# Antibody Fv variants against acylphosphatase

The target is acylphosphatase, a small enzyme that hydrolyzes acyl phosphates. The site on it spans a helix, the loop that follows and neighboring strands rich in charged side chains.

Target sequence: MKKRLEAKVYGRVQVVMFRDFTQRNARKLGLTGFARNETDGTVWVVAEGEEEKLKLLLAKLNRGPMFARVEEVEIEWKEPSGKFRDFAIEYAN

Starting heavy and light chains: VH: QVQLVQSGAEVKKPGASVKVSCKASGYTFTDFAIHWVRQAPGQGLEWMGYINPESGRTKYNEKFKGKATMTSDTSASTAYMELSSLRSDDTAVYYCARKLGPDATAFIYWGQGTTVTVSS VL: DIVMTQSPSTLSASVGDRVTITCKASQSILLILAWYQQKPGKAPKLLISDASTLQSGVPSRFSGSGSGTEFTLTISSLQPDDFATYFCQQGLVNPRTFGQGTKLEIK

Here is the predicted structure of the unmutated complex.
Amino acid sequence: MKKRLEAKVYGRVQVVMFRDFTQRNARKLGLTGFARNETDGTVWVVAEGEEEKLKLLLAKLNRGPMFARVEEVEIEWKEPSGKFRDFAIEYAN
Amino acid sequence: QVQLVQSGAEVKKPGASVKVSCKASGYTFTDFAIHWVRQAPGQGLEWMGYINPESGRTKYNEKFKGKATMTSDTSASTAYMELSSLRSDDTAVYYCARKLGPDATAFIYWGQGTTVTVSS
Amino acid sequence: DIVMTQSPSTLSASVGDRVTITCKASQSILLILAWYQQKPGKAPKLLISDASTLQSGVPSRFSGSGSGTEFTLTISSLQPDDFATYFCQQGLVNPRTFGQGTKLEIK
């Protein structure tokens, strides 16, 4: 069953390869979407795919890469857009 | 050597408010959220929410929205939780807690608890 | 909210017994489950994180297993210090939720 996970990652999560970490794990799980640094210091993650795979990505986001300090991952479940072909790193304006 | 030390027991009347403090030491206070957990007498544990001391951001369990207000004072390395419009069913032990580490989801560091008793 | 259901609510046992406490989640929480021990008047003490990872300083007679929706805490040979209340907790999503507890009493 395909779902869409939208996640806002709070903590010391920028400049620690968090988006690269997210992309690698999402691709391994067969998920599509993107990760983007936000101006408020958070990382925004949009992922689409099978619900169980999205939960596995969520577990990875709660841990983060070696030098990250994840405070909280706030999530919403949404209907998938079907627009993504891969998992990309996006850059804010 | 991480420690969370809470303020002492409180006895309050219905309708009053109470502010519980949680003073942190042994780590950089702004690096970790402070979570609050309640335990009513003879009951289990309920997660109430957290505050991020760096940003002041809060997240509340919906059950406690409007009841609890979480704040912090970074210069004092202290988190606070205020309970308003107290009722007898607010009688509980209130704990502050911090996660195990940057890569964990469990609470290893706990305050000693603050007993709040609401009675007429 | 993810509901965590523990069984049994109360367990009577003797020193030396092997005991098992179970915890069920209303939906998959993968391995993101913690076990806590709590003695009267004290804060909870973390025993096990991620379903099976024993915390530093916790005796090896404690072990955890399970994944998905069903989890087990086992004490292989009860000691007097182990009579307490035990809670499981899911950490996958907010709100964090705890089981209702299992009181382990001396027989």

All structures here are generated by a model, and the effects on binding are predicted from them rather than measured. Numbering is sequential along each chain. Antibody residues are marked heavy or light, and unmarked residues belong to the target.

At the start, the heavy chain faces Arg12, Arg69, Glu71 and Glu72, while the light chain lies mainly along the helix from Lys55 to Arg63. Each design is made from the running best and compared with it.

## The charged residues of the site

Design 1 combines light Ile32Glu in CDR-L1 with light Asn94Leu in CDR-L3. It is predicted to improve binding and becomes the running best. The isoleucine only grazes Ala59, whereas the glutamate forms a salt bridge with Arg63. The leucine trades a hydrogen bond to Glu72 for packing, and heavy Lys99 gains a salt bridge with that residue. The added charge pairing may explain the gain, but neither mutation is tested alone.

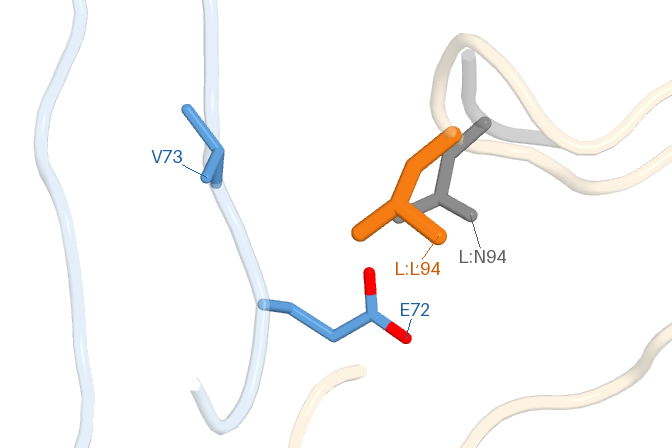
Light Asn94Leu beside Glu72 and Val73, with the old side chain gray, the new one orange and target residues blue. Dashes in these pictures mark polar contacts in a single prediction; the text follows the consensus of the predictions, so the two can differ.

Design 2, heavy Lys59His in CDR-H2, is predicted to be neutral and is not kept. The salt bridge with Glu74 becomes a hydrogen bond, and packing there persists. Heavy Tyr50 also gains a hydrogen bond to Glu74, which may help offset the lost charge.

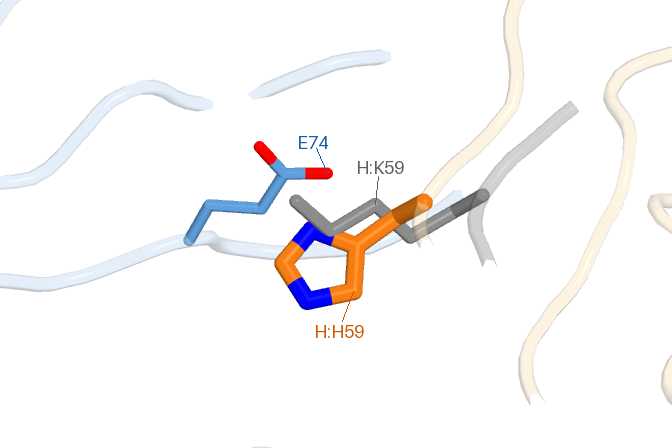
Heavy Lys59His beside target Glu74.

Design 3 carries heavy Asp31Gln in CDR-H1, is expected to reduce affinity and is dropped. Glutamine still rests against Arg69 but cannot make the aspartate's salt bridge, suggesting that negative charge matters here.

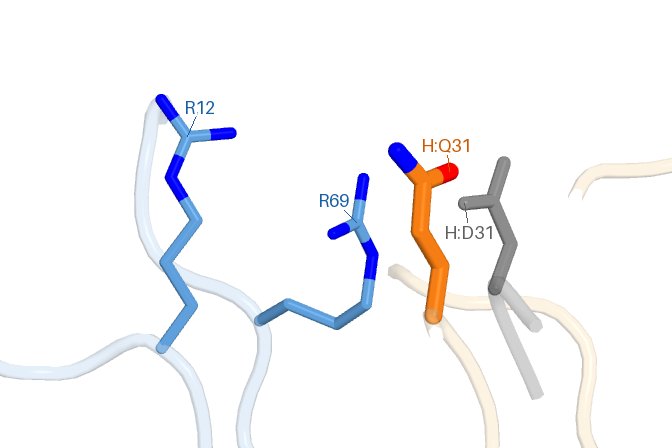
Heavy Asp31Gln with target Arg12 and Arg69.

## The helix, its loop and the acidic strand

In design 4, heavy Asp103His in CDR-H3 is predicted to improve binding greatly, and it is carried forward. Where aspartate lies against Arg63, histidine hydrogen-bonds to the backbone of Arg63 and Met66 and packs against Met66. A compact polar ring seems to suit this loop, enough to outweigh the loss of the salt bridge from heavy Lys99 to Glu72.

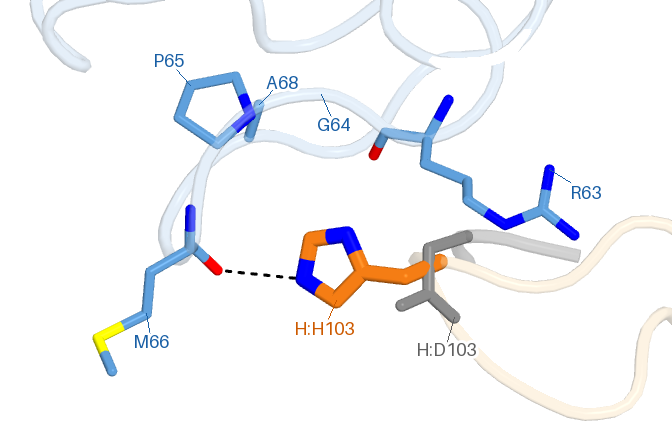
Heavy Asp103His with target Arg63, Gly64, Pro65 and Met66.

Design 5 brings together heavy Phe32Asn (CDR-H1), heavy Tyr50Asn (CDR-H2), light Leu30Val (CDR-L1) and light Leu92Tyr (CDR-L3). The set is predicted to be strongly deleterious and is discarded. In the running best, heavy Phe32 brushes Arg69, heavy Tyr50 hydrogen-bonds to Glu71 and Glu72, and both leucines lie on the helix. The variant cannot be placed reliably on the target, so disruption of these contacts is only an inference.

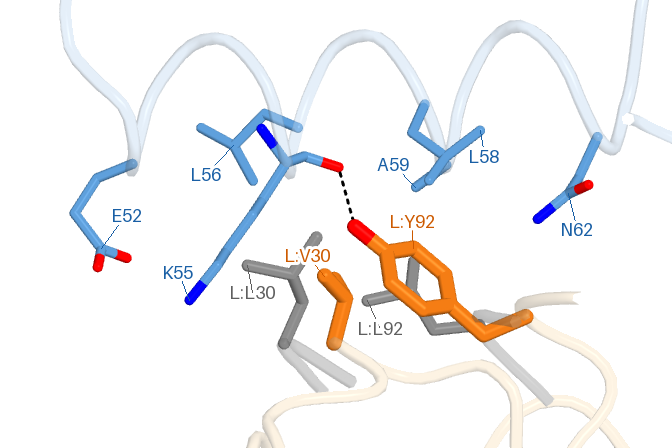
Light Leu92Tyr and light Leu30Val with target Lys55, Leu56, Leu58 and Ala59.

Design 6 pairs heavy Asn52His in CDR-H2 with light Leu92Ile. It is expected to reduce affinity sharply and is not kept. The original asparagine hydrogen-bonds to Glu71, and the leucine fits against Lys55, Leu58 and Ala59. Either position may be sensitive to shape, but the variant's modelled placement is too uncertain to say.

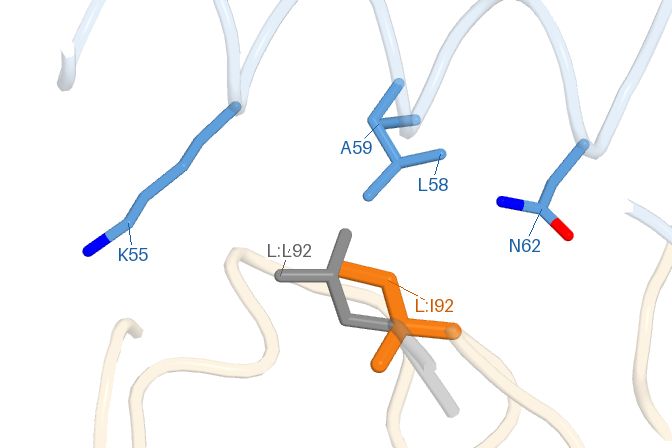
Light Leu92Ile with target Lys55, Leu58, Ala59 and Asn62.

Design 7 makes heavy Arg57Met and heavy Lys59Tyr (CDR-H2), light Asp50Tyr (CDR-L2) and light Val93Trp (CDR-L3). These mutations are predicted to impair binding severely, so the running best stands. They remove heavy-chain salt bridges to Glu71, Glu72 and Glu74 and a light-chain salt bridge to Arg63, while adding bulk near Leu58 and Ile75. Lost charge complementarity is a plausible cause, though no dependable binding arrangement emerges.

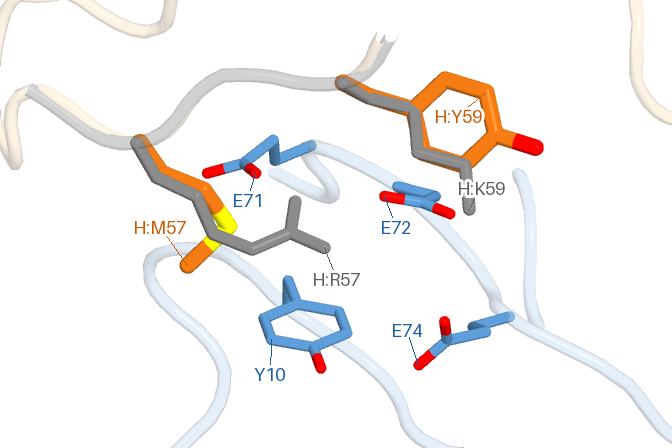
Heavy Arg57Met and heavy Lys59Tyr, laid onto the earlier design's pose, with target Tyr10, Glu71, Glu72 and Glu74.

The single mutation in design 8, heavy His103Tyr, is predicted to be very harmful and is rejected. Tyrosine makes only glancing contact with Arg63, losing the histidine's backbone hydrogen bonds and its packing against Met66. The longer side chain probably cannot place its polar group in the same spot.

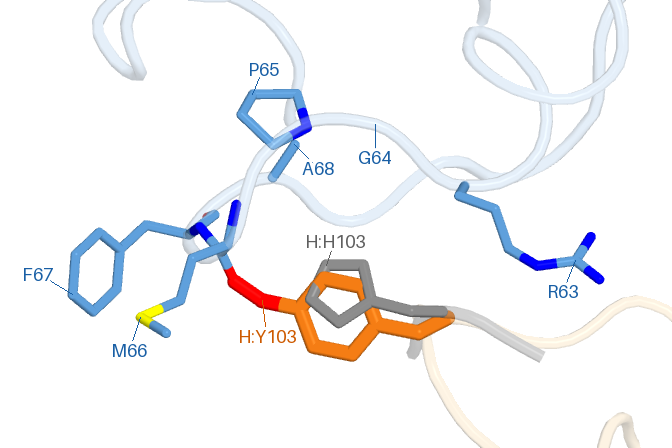
Heavy His103Tyr with the target stretch from Arg63 to Ala68.

## CDR-H3 and the surface around Arg69

Design 9, with heavy Tyr50Phe and heavy Pro102Tyr in CDR-H3, is expected to leave affinity about the same and is not adopted. Phenylalanine keeps the packing against Glu71 and Glu72 but lacks the hydroxyl that bonds to them. The new tyrosine adds a hydrogen bond to Arg69, where proline only packs, while heavy Asp31 loses contacts with Arg12 and Arg69. Gains and losses may cancel.

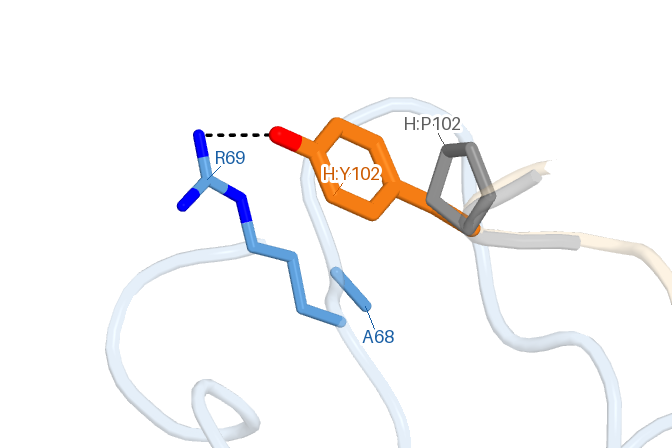
Heavy Pro102Tyr beside target Ala68 and Arg69.

Design 10 introduces heavy Ile108Gly in CDR-H3, which is predicted to be beneficial and joins the running best. Neither residue makes lasting contact with the target, so the contacts do not explain the result.

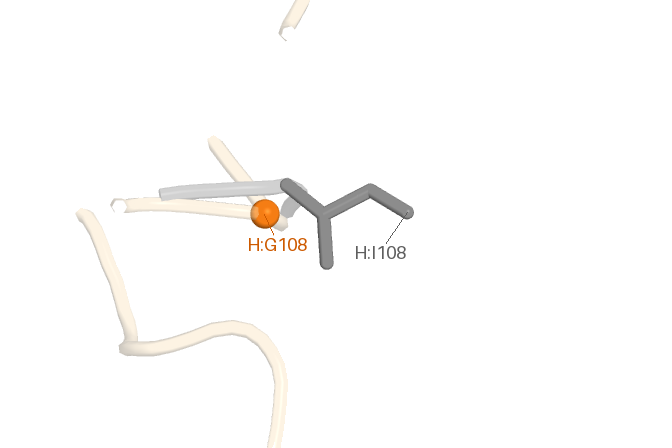
Heavy Ile108Gly, with no target residue near enough to be drawn.

Heavy Asn52Phe and heavy Pro102Asp, together in design 11, are predicted to impair binding greatly and are dropped. Aspartate forms a salt bridge with Arg69 in place of the proline's packing. However, phenylalanine lies against Glu71 without the asparagine's hydrogen bond, and heavy Glu54 loses its salt bridge with Arg12. Covering a carboxylate with a nonpolar ring may be part of the cost.

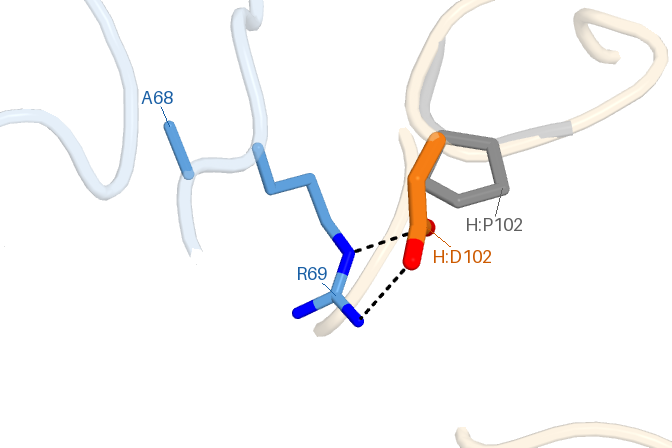
Heavy Pro102Asp beside target Ala68 and Arg69.

## CDR-L3 and its surroundings

Design 12, light Arg96Asn in CDR-L3, is predicted to be harmless but brings no gain and is not kept. The arginine's salt bridge with Glu72 disappears, and asparagine finds no stable partner on the target. Heavy Lys59 and heavy Tyr50 take up polar contacts with Glu72, apparently compensating.

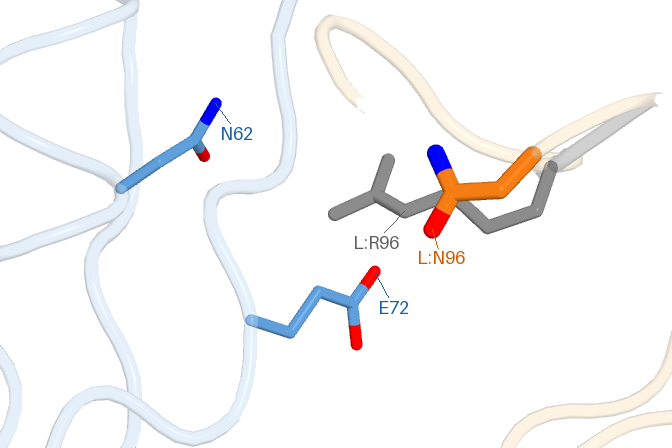
Light Arg96Asn with target Asn62 and Glu72.

Design 13 combines heavy Phe32Tyr, light Leu30Ile, light Val93Phe and light Leu94Thr. It is expected to enhance affinity and becomes the running best. Tyrosine packs against Arg69 and hydrogen-bonds to it, while isoleucine preserves the contacts with Glu52, Lys55 and Leu56. Light Phe93 settles against Lys55, Leu58 and Ile75, a patch that valine scarcely reaches. Threonine adds a hydrogen bond to Glu72, although light Arg96 loses its salt bridge there. The credit belongs to the set as a whole.

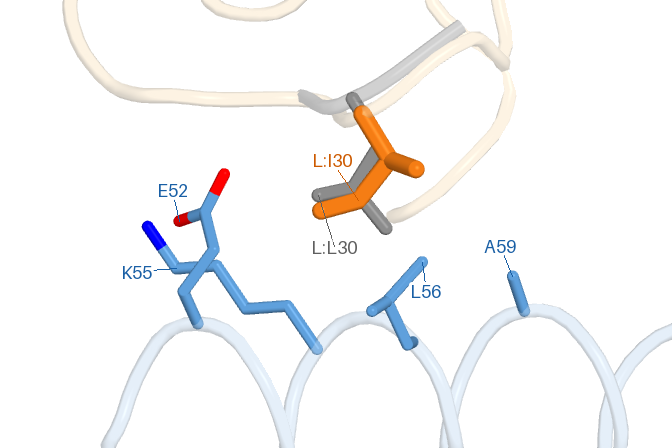
Light Leu30Ile with target Glu52, Lys55, Leu56 and Ala59.

Design 14 carries heavy Lys99His and heavy His103Trp in CDR-H3, light Gln27Asp in CDR-L1 and light Thr94Lys. It is predicted to be deleterious and is set aside. Heavy position 99 loses its faint contact with Val70 and Glu71. Tryptophan packs along the loop, but its side chain bonds to the backbone of Pro65 instead of Arg63 and Met66. The light-chain mutations turn hydrogen bonds to Lys55 and Glu72 into salt bridges, yet the aspartate also sits near Glu51. That repulsion or the altered loop contacts may outweigh the new pairings.

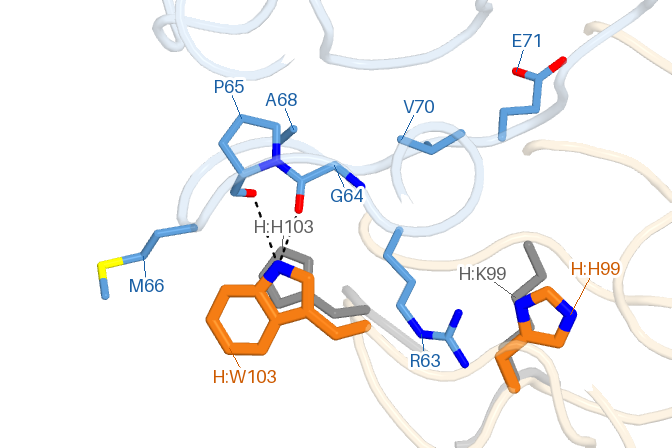
Heavy His103Trp and heavy Lys99His with target Arg63, Pro65, Met66, Val70 and Glu71.

## The surface around Arg63

In design 15, heavy Thr105Val in CDR-H3 and light Thr94Leu are together predicted to be neutral, leaving the running best unchanged. Valine packs against Arg63, which the threonine only skims, while leucine stays against Glu72 without a hydrogen bond. The two effects may balance.

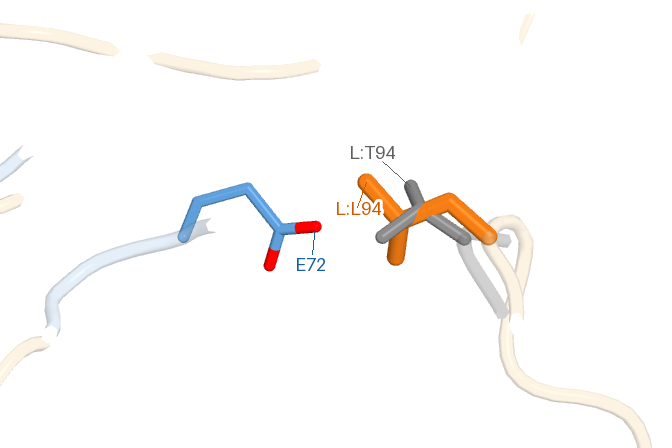
Light Thr94Leu beside target Glu72.

Design 16, light Glu32Tyr with light Leu92Ile, is expected to reduce affinity greatly and is discarded. Tyrosine bonds to the backbone of Ala59 but gives up the salt bridge with Arg63. Isoleucine touches Leu58 and Asn62, losing the leucine's packing against Lys55 and Ala59 and its backbone hydrogen bond to Asn62. Either mutation could loosen the fit along the helix.

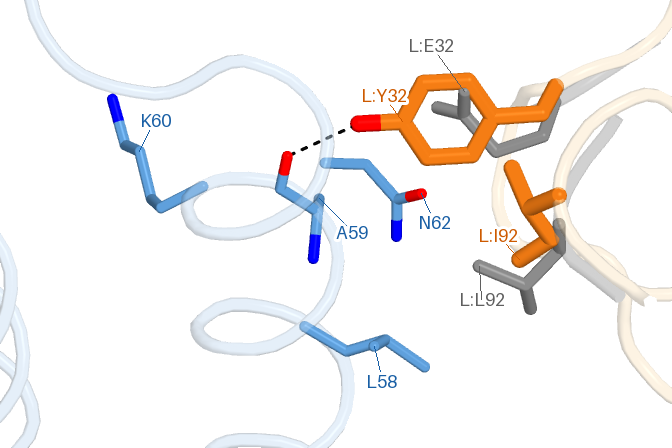
Light Leu92Ile and light Glu32Tyr with target Leu58, Ala59, Lys60 and Asn62, the old binder laid onto the new pose.

Design 17 makes heavy Tyr32Phe, heavy Asn52Asp, heavy His103Asn and light Ile30Val. The combination is predicted to be harmful and is not kept. Phenylalanine loses the hydrogen bond to Arg69. Aspartate pairs with Arg69 instead of contacting Glu71, and heavy Asp31 loses its own salt bridge with that arginine. Asparagine still bonds to the loop backbone but no longer packs against Met66, and valine loses touch with Glu52. Any of these losses could contribute.

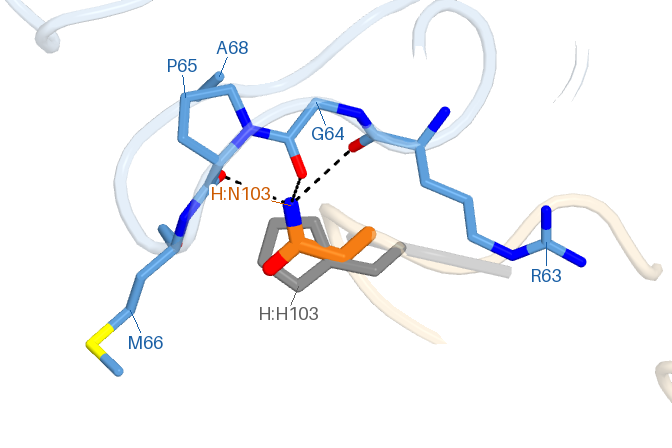
Heavy His103Asn with target Arg63, Gly64, Pro65 and Met66.

## The whole interface

Design 13 is the overall best and is predicted to bind far better than the start. Its heavy chain carries Phe32Tyr, Asp103His and Ile108Gly, and its light chain carries Leu30Ile, Ile32Glu, Val93Phe and Asn94Thr.

Final sequences: VH: QVQLVQSGAEVKKPGASVKVSCKASGYTFTDYAIHWVRQAPGQGLEWMGYINPESGRTKYNEKFKGKATMTSDTSASTAYMELSSLRSDDTAVYYCARKLGPHATAFGYWGQGTTVTVSS VL: DIVMTQSPSTLSASVGDRVTITCKASQSIILELAWYQQKPGKAPKLLISDASTLQSGVPSRFSGSGSGTEFTLTISSLQPDDFATYFCQQGLFTPRTFGQGTKLEIK

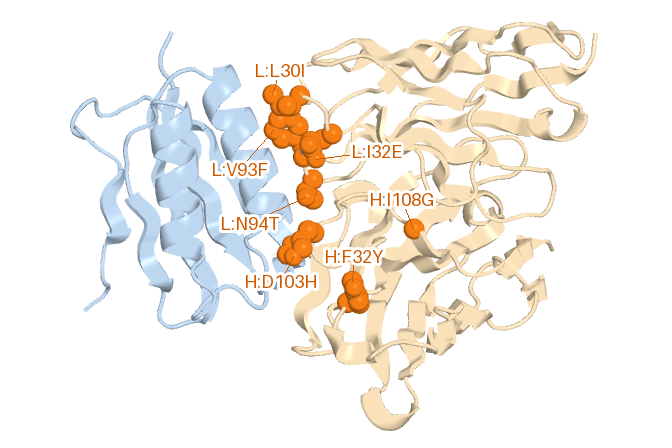
The final complex, with the target pale blue, the antibody pale orange and side chains that differ from the start as orange spheres.

## What the target wants from a binder

At the loop, the predictions favor histidine at heavy 103, which combines hydrogen bonds to the target backbone with packing against Met66. Single mutations also support aspartate at heavy 31, facing Arg69, and glycine at heavy 108, for reasons that remain unclear.

Evidence elsewhere comes mostly from combined mutations. Along the helix, it favors acids at light 32 and 50 for Arg63, leucine at light 92, and hydrophobic side chains at light 30 and 93. On the strands, it favors tyrosine at heavy 32 for Arg69, and asparagine at heavy 52, an aromatic ring at heavy 50 and arginine at heavy 57 around Glu71. Individual contacts with Glu72 and Glu74 appear more replaceable.

The predictions argue against tyrosine at heavy 103 and against removing several charged partners at once. Every design replacing heavy Asn52 or light Leu92 also fares worse, though neither is changed alone. A new salt bridge is no assurance of better predicted binding when existing hydrogen bonds or packing are lost alongside it.